# A nanobody against a pyrin domain-containing protein

The surface covered by this nanobody (VHH) comprised helices, adjoining loops and the C-terminal stretch of the target, a pyrin domain-containing protein from Durocryptodira. The sequence used may be a single domain of that protein. All structures, and the effects of all edits, were computed rather than measured.

Target sequence: MEKTVTDLLLETLEELGKDDLKRFKWKLKEIKVENQYNNIPWGKLETARPVDVAKELLNYYGEHYRVEVTIQVLRSIHRRDLTDRLTKATQAGKGVTKFFPHT

Starting binder: DVQLVESGGGLVHPGGSLRLSCAASGRTSGIQAMGWFRQAPGKDREFVAAISQSFDIKYYADSVQGRFTISRDNDKNSVYLQMNSLKPEDTAVYYCAAAVLINPGNPNSLKTYWGRGTQVTVSS

Numbering ran sequentially along each chain, not by an antibody scheme. Each step edited the binder and was compared with the baseline, the best design up to that point.

## The CDR3 base and the CDR2 face

Step 1 made A99T in CDR3, where the alanine lay against target F99 and F100. The variant's predicted engagement with the target remained steady, and the edit was not kept. The threonine hydrogen-bonded to the backbone of target F99 but no longer packed against F100, perhaps an even trade.

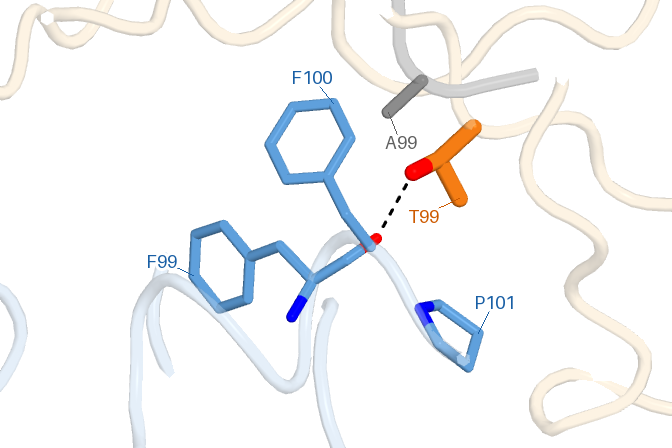
A99T beside target F99, F100 and P101, with the old side chain gray, the new one orange and target residues blue. Each close-up shows one of several predicted models, with close polar atoms joined by dashes; the text counts only contacts that most of the models share.

Step 2 combined Y59W+A99V. In CDR2, Y59 had hydrogen-bonded to target E68 and rested on T87, Q91 and F99, while A99 met target F99 and F100. Following these edits, predicted binding was enhanced, and the variant became the baseline. The tryptophan hydrogen-bonded to target T90 and packed against Q91, and the valine retained both phenylalanines. Added nonpolar surface may have helped, although neither edit was tested alone.

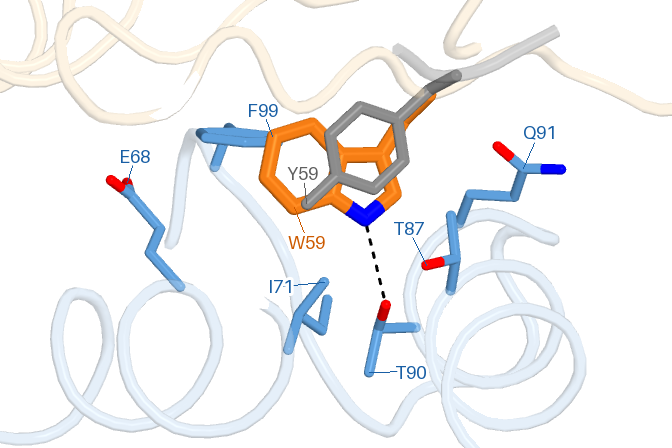
Y59W with target E68, I71, T87, T90, Q91 and F99.

Step 3 made G35R+F55P. G35 in CDR1 had only grazed target F100. F55 in CDR2 had nestled among target I31, Y65, E68, V69 and Q72, its backbone hydrogen-bonded to R75. The modelled grip loosened sharply, and no reliable pose emerged. Proline removed the aromatic ring and arginine added charged bulk, so either could have been responsible.

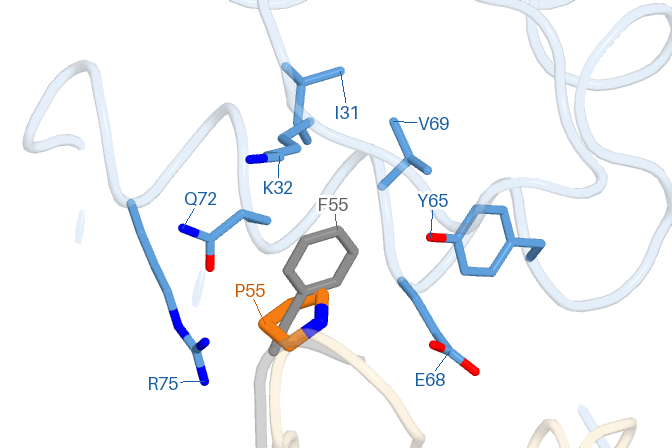
F55P laid onto the earlier design's pose, with target I31, Y65, E68, V69, Q72 and R75.

Step 4 made I57F+P104S, replacing a CDR2 isoleucine that lay on target E68 and I71 and a CDR3 proline on target Q36. The pair was predicted to make the binder looser than the baseline. The phenylalanine also reached target Q72 and R75, and the serine stayed on Q36. However, binder W59 and Y60 lost their hydrogen bonds to target T90 and Q91, suggesting that the larger ring may have shifted this strand.

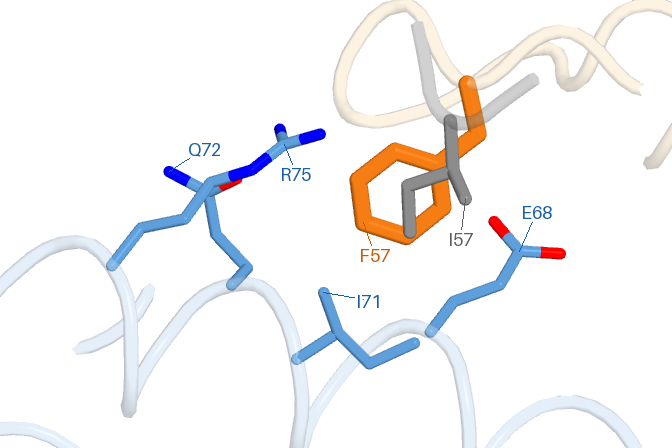
I57F with target E68, I71, Q72 and R75.

Step 5 made Q53K+F55L in CDR2. Q53 had brushed target E34, and F55 occupied its pocket between target I31 and the helix bearing Y65. Predicted engagement faded greatly, leaving no dependable model of the complex. Leucine, though hydrophobic, may have been a poor substitute for a flat ring, but the lysine's share could not be separated.

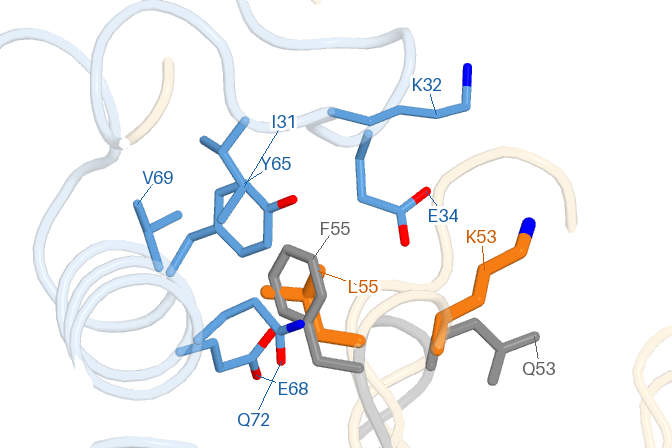
Q53K+F55L with target I31, K32, E34, Y65, E68, V69 and Q72.

## The CDR2 tip and the CDR3 loop

Step 6 made S54M+P107S. S54 in CDR2 had hydrogen-bonded to target E34 and Y65, and P107 in CDR3 had leaned on target Y37, Y60, Y61 and G62. Following the edits, computed binding was greatly reduced. The methionine lay along target K32, V33 and E34 without those hydrogen bonds, and the new serine found no stable contact. Replacing a small hydroxyl-bearing residue with a long nonpolar one at position 54 plausibly contributed.

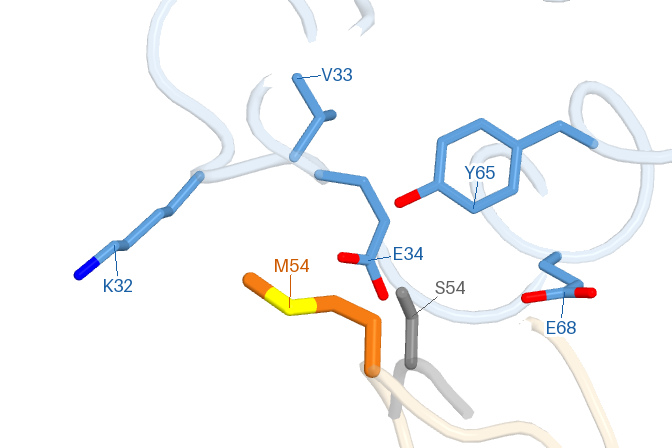
S54M with target K32, V33, E34, Y65 and E68.

Step 7 made F55V alone, at the ring enclosed by target I31, Y65, E68, V69 and Q72. The predicted grip loosened drastically, and the binder could not be placed with confidence. This single edit isolated the importance of position 55, where valine was probably too short to fill the pocket.

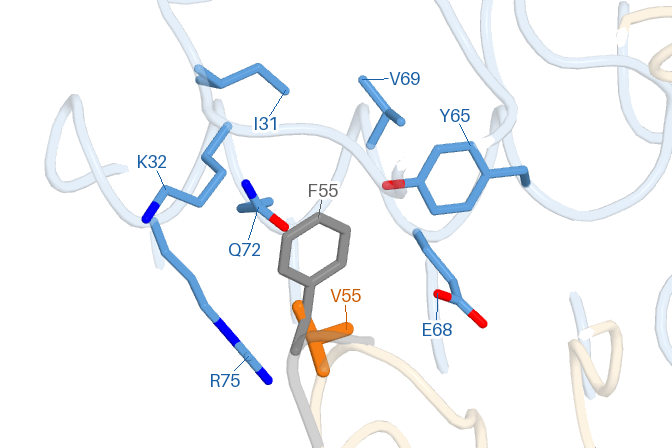
F55V with target I31, Y65, E68, V69, Q72 and R75.

Step 8 made S54N+P107R, again replacing the serine bonded to target E34 and Y65 and the proline against target Y37 and Y60 to G62. The edits were predicted to make a far looser binder, whose pose was uncertain. Asparagine can form hydrogen bonds, but might not have fitted the serine's space, and the arginine could also have crowded the target.

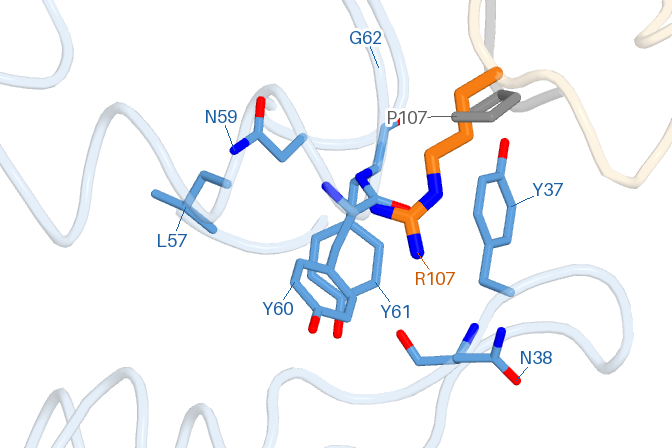
P107R laid onto the earlier design's pose, with target Y37, N59, Y60, Y61 and G62.

Step 9 made P107G alone, removing the ring that met target Y37, Y60, Y61 and G62. Predicted engagement remained steady, and the baseline was retained. The glycine made no lasting contact. Binder Q32 and N108 lost hydrogen bonds to target Y37 and E63, while binder D62 gained a salt bridge with target K88. The proline's packing thus appeared dispensable, which made position 54 the stronger suspect in steps 6 and 8.

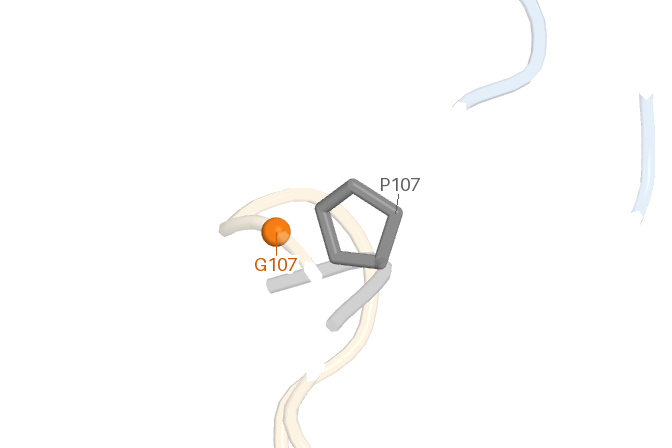
P107G with the old binder laid onto the new pose, and no target residue close enough to be drawn.

Step 10 made F55S+A97V, exchanging the ring beside target Y65 and a CDR3 alanine that touched target F100. Following the edits, predicted binding was severely reduced, with no trustworthy pose. Given step 7, a small polar residue at position 55 could have sufficed to explain this, leaving the effect of A97V unknown.

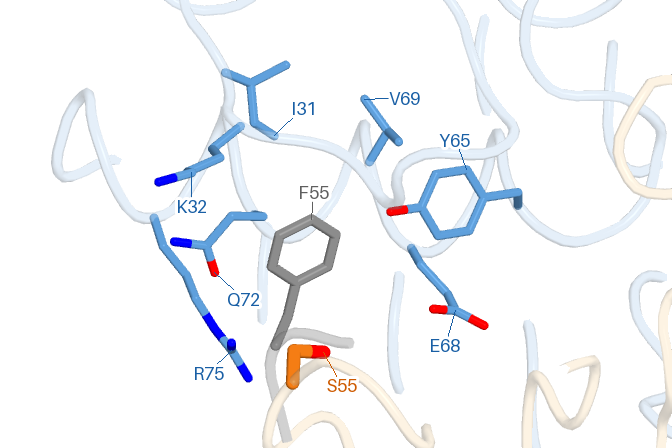
F55S laid onto the earlier design's pose, with target I31, Y65, E68, V69, Q72 and R75.

Step 11 made G35N+P107S. The glycine had skimmed target F100, and the proline had rested on target Y37 and Y60 to G62. The modelled grip loosened. The asparagine hydrogen-bonded to the backbone of target F99, and the serine only just reached target E63 and H64. Target F100 left binder A97 and V99 and met binder F47, so the asparagine may have displaced it, although a cost from the serine was not excluded.

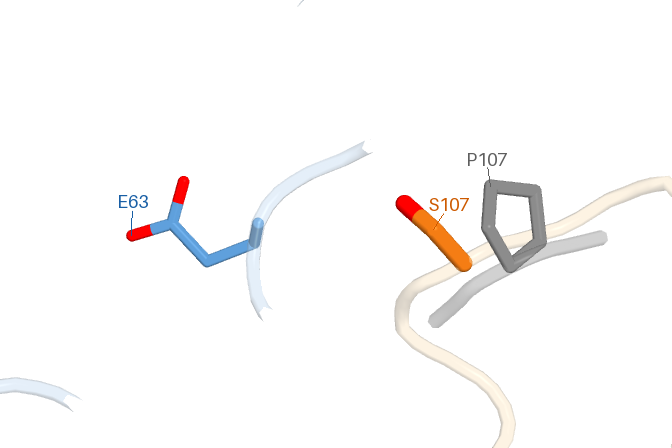
P107S near target E63, with the old binder laid onto the new pose.

Step 12 made I57Y+A97S, where the isoleucine had contacted target E68 and I71 and the alanine target F100. The pair was predicted to make the binder much looser than the baseline, and no convincing pose was found. Both bulk against the target helix and a hydroxyl beside a phenylalanine were possible causes.

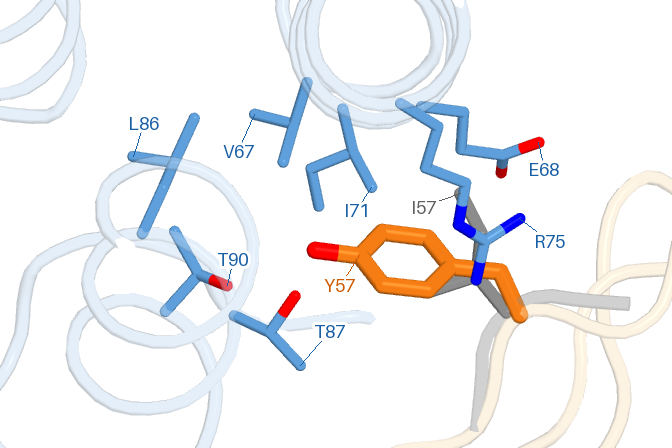
I57Y laid onto the earlier design's pose, with target V67, E68, I71, R75 and T87.

Step 13 made F55W+P104I, changing the ring between target I31 and Y65 and the proline on target Q36. Predicted engagement faded steeply, and the binder's placement was unresolved. Tryptophan may have been too large for the pocket, though losing the proline could also have altered CDR3.

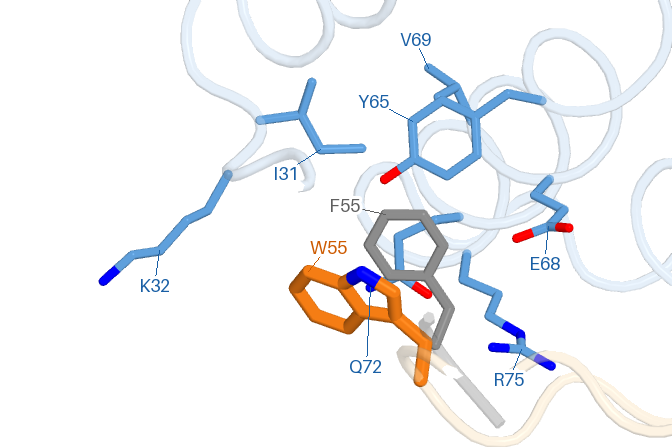
F55W laid onto the earlier design's pose, with target I31, Y65, E68, V69, Q72 and R75.

Step 14 made I57W+A97S, revisiting the isoleucine on target E68 and I71 and the alanine on target F100. Following the edits, computed binding was much reduced, again without a reliable pose. Every aromatic tried at position 57 had accompanied a predicted loss, suggesting limited room, but the two largest losses also shared A97S.

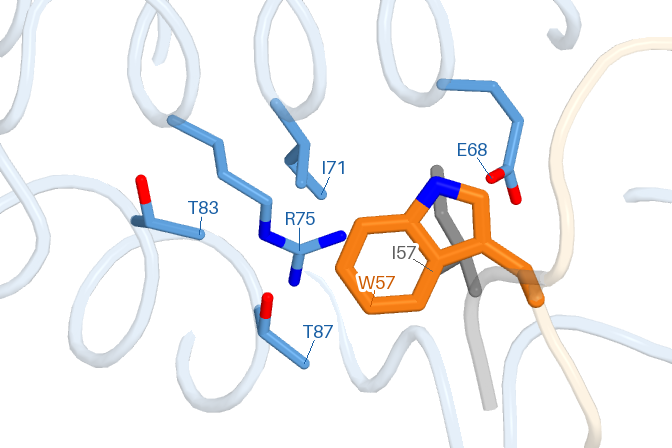
I57W with target E68, I71, R75, T83 and T87.

## CDR1 and the neighboring loops

Step 15 made Q32L in CDR1, where the glutamine had packed against and hydrogen-bonded to target Y37. The predicted grip tightened, and this variant became the baseline. The leucine settled against target H64 and Y65. Nonpolar packing on these rings probably suited the site better than the glutamine's hydrogen bond.

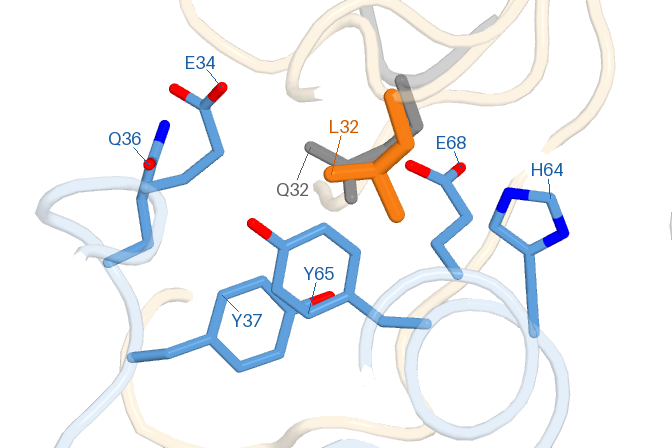
Q32L with target E34, Q36, Y37, H64, Y65 and E68.

Step 16 made S29G+F55Y. The backbone of S29 in CDR1 had hydrogen-bonded to target Q36, and F55 sat among target I31, Y65, E68, V69 and Q72. The edits were predicted to make the binder neither tighter nor looser, and were not adopted. Glycine preserved the backbone bond. Tyrosine kept the ring's contacts and added hydrogen bonds to target Y65 and the K32 backbone. The pocket apparently accepted a six-membered aromatic ring, with the cost of burying the hydroxyl perhaps offsetting its bonds.

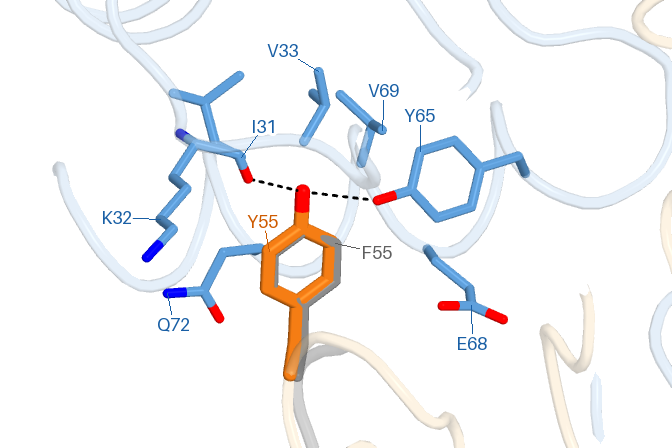
F55Y with target I31, K32, Y65, E68, V69 and Q72.

Step 17 made A33L+L101I. A33 in CDR1 had only lightly touched target H64, E68 and F100, while L101 in CDR3 lay on target Q36 and Y37. Predicted engagement intensified, and both edits entered the baseline. The new leucine packed against target F100, the isoleucine kept its predecessor's partners, and binder L32 moved from target H64 to E34. Filling space beside F100 was a plausible reason, although the edits were not separated.

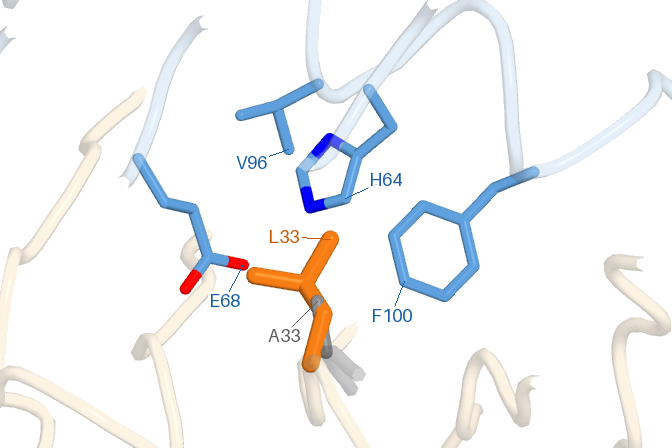
A33L with target H64, E68, V96 and F100.

Step 18 made N108R in CDR3, where the asparagine had hydrogen-bonded to the backbone of target E63. Following N108R, predicted binding was reduced, and the edit was dropped. The arginine found no consistent partner, despite that nearby acidic residue. The same hydrogen bond had disappeared in step 9 without a net penalty, so the contacts did not fully explain the result.

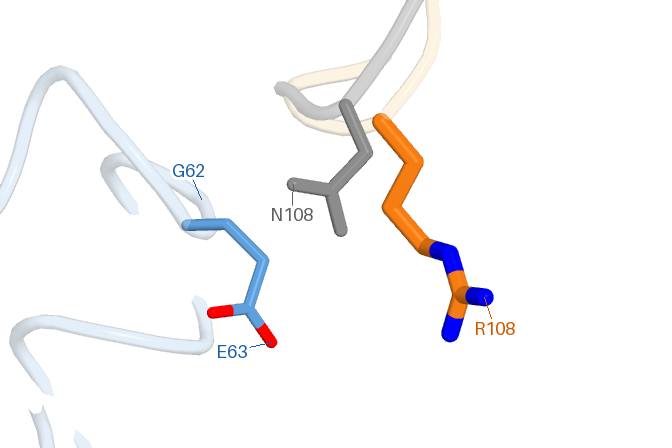
N108R with target G62 and E63.

## The interface as a whole

The best design came from step 17 and carried Q32L+A33L+Y59W+A99V+L101I. It was predicted to bind far better than the starting nanobody, with a confidently modelled interface.

Final binder: DVQLVESGGGLVHPGGSLRLSCAASGRTSGILLMGWFRQAPGKDREFVAAISQSFDIKWYADSVQGRFTISRDNDKNSVYLQMNSLKPEDTAVYYCAAVVIINPGNPNSLKTYWGRGTQVTVSS

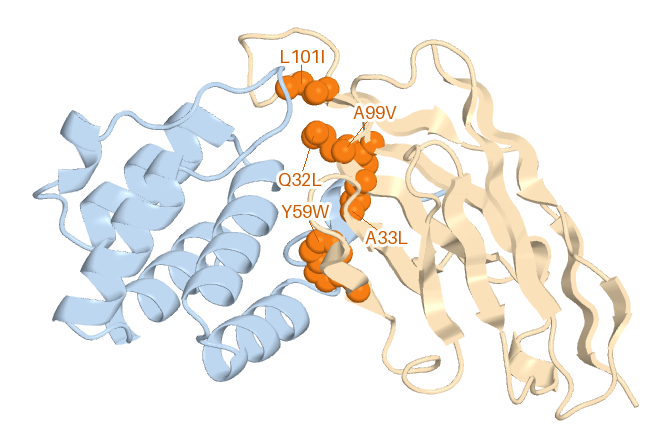
The final complex, with the target pale blue, the binder pale orange and side chains that differ from the start shown as orange spheres.

The predictions favored a six-membered aromatic ring, phenylalanine or tyrosine, at binder position 55, in the pocket lined by target I31, Y65, E68, V69 and Q72. Beside it they favored keeping binder S54 for hydrogen bonds to target E34 and Y65, and the compact binder I57 against target E68 and I71.

Elsewhere, they favored nonpolar packing: binder L32 against target Y37 and Y65, and binder L33, A97 and V99 around target F100. Binder W59 lay against target T87, T90 and Q91, and binder I101 against target Q36 and Y37. Of the retained edits, only Q32L was shown to help on its own, and binder P107 could give way to glycine.

The predictions disfavored valine at binder position 55 and arginine at 108. On the less certain evidence of paired edits, they also disfavored other nonaromatic residues or tryptophan at 55, larger residues at 35, 54 and 97, and aromatics at 57. Overall, they favored side chains that fitted the target's nonpolar surfaces over those that merely added hydrogen bonds.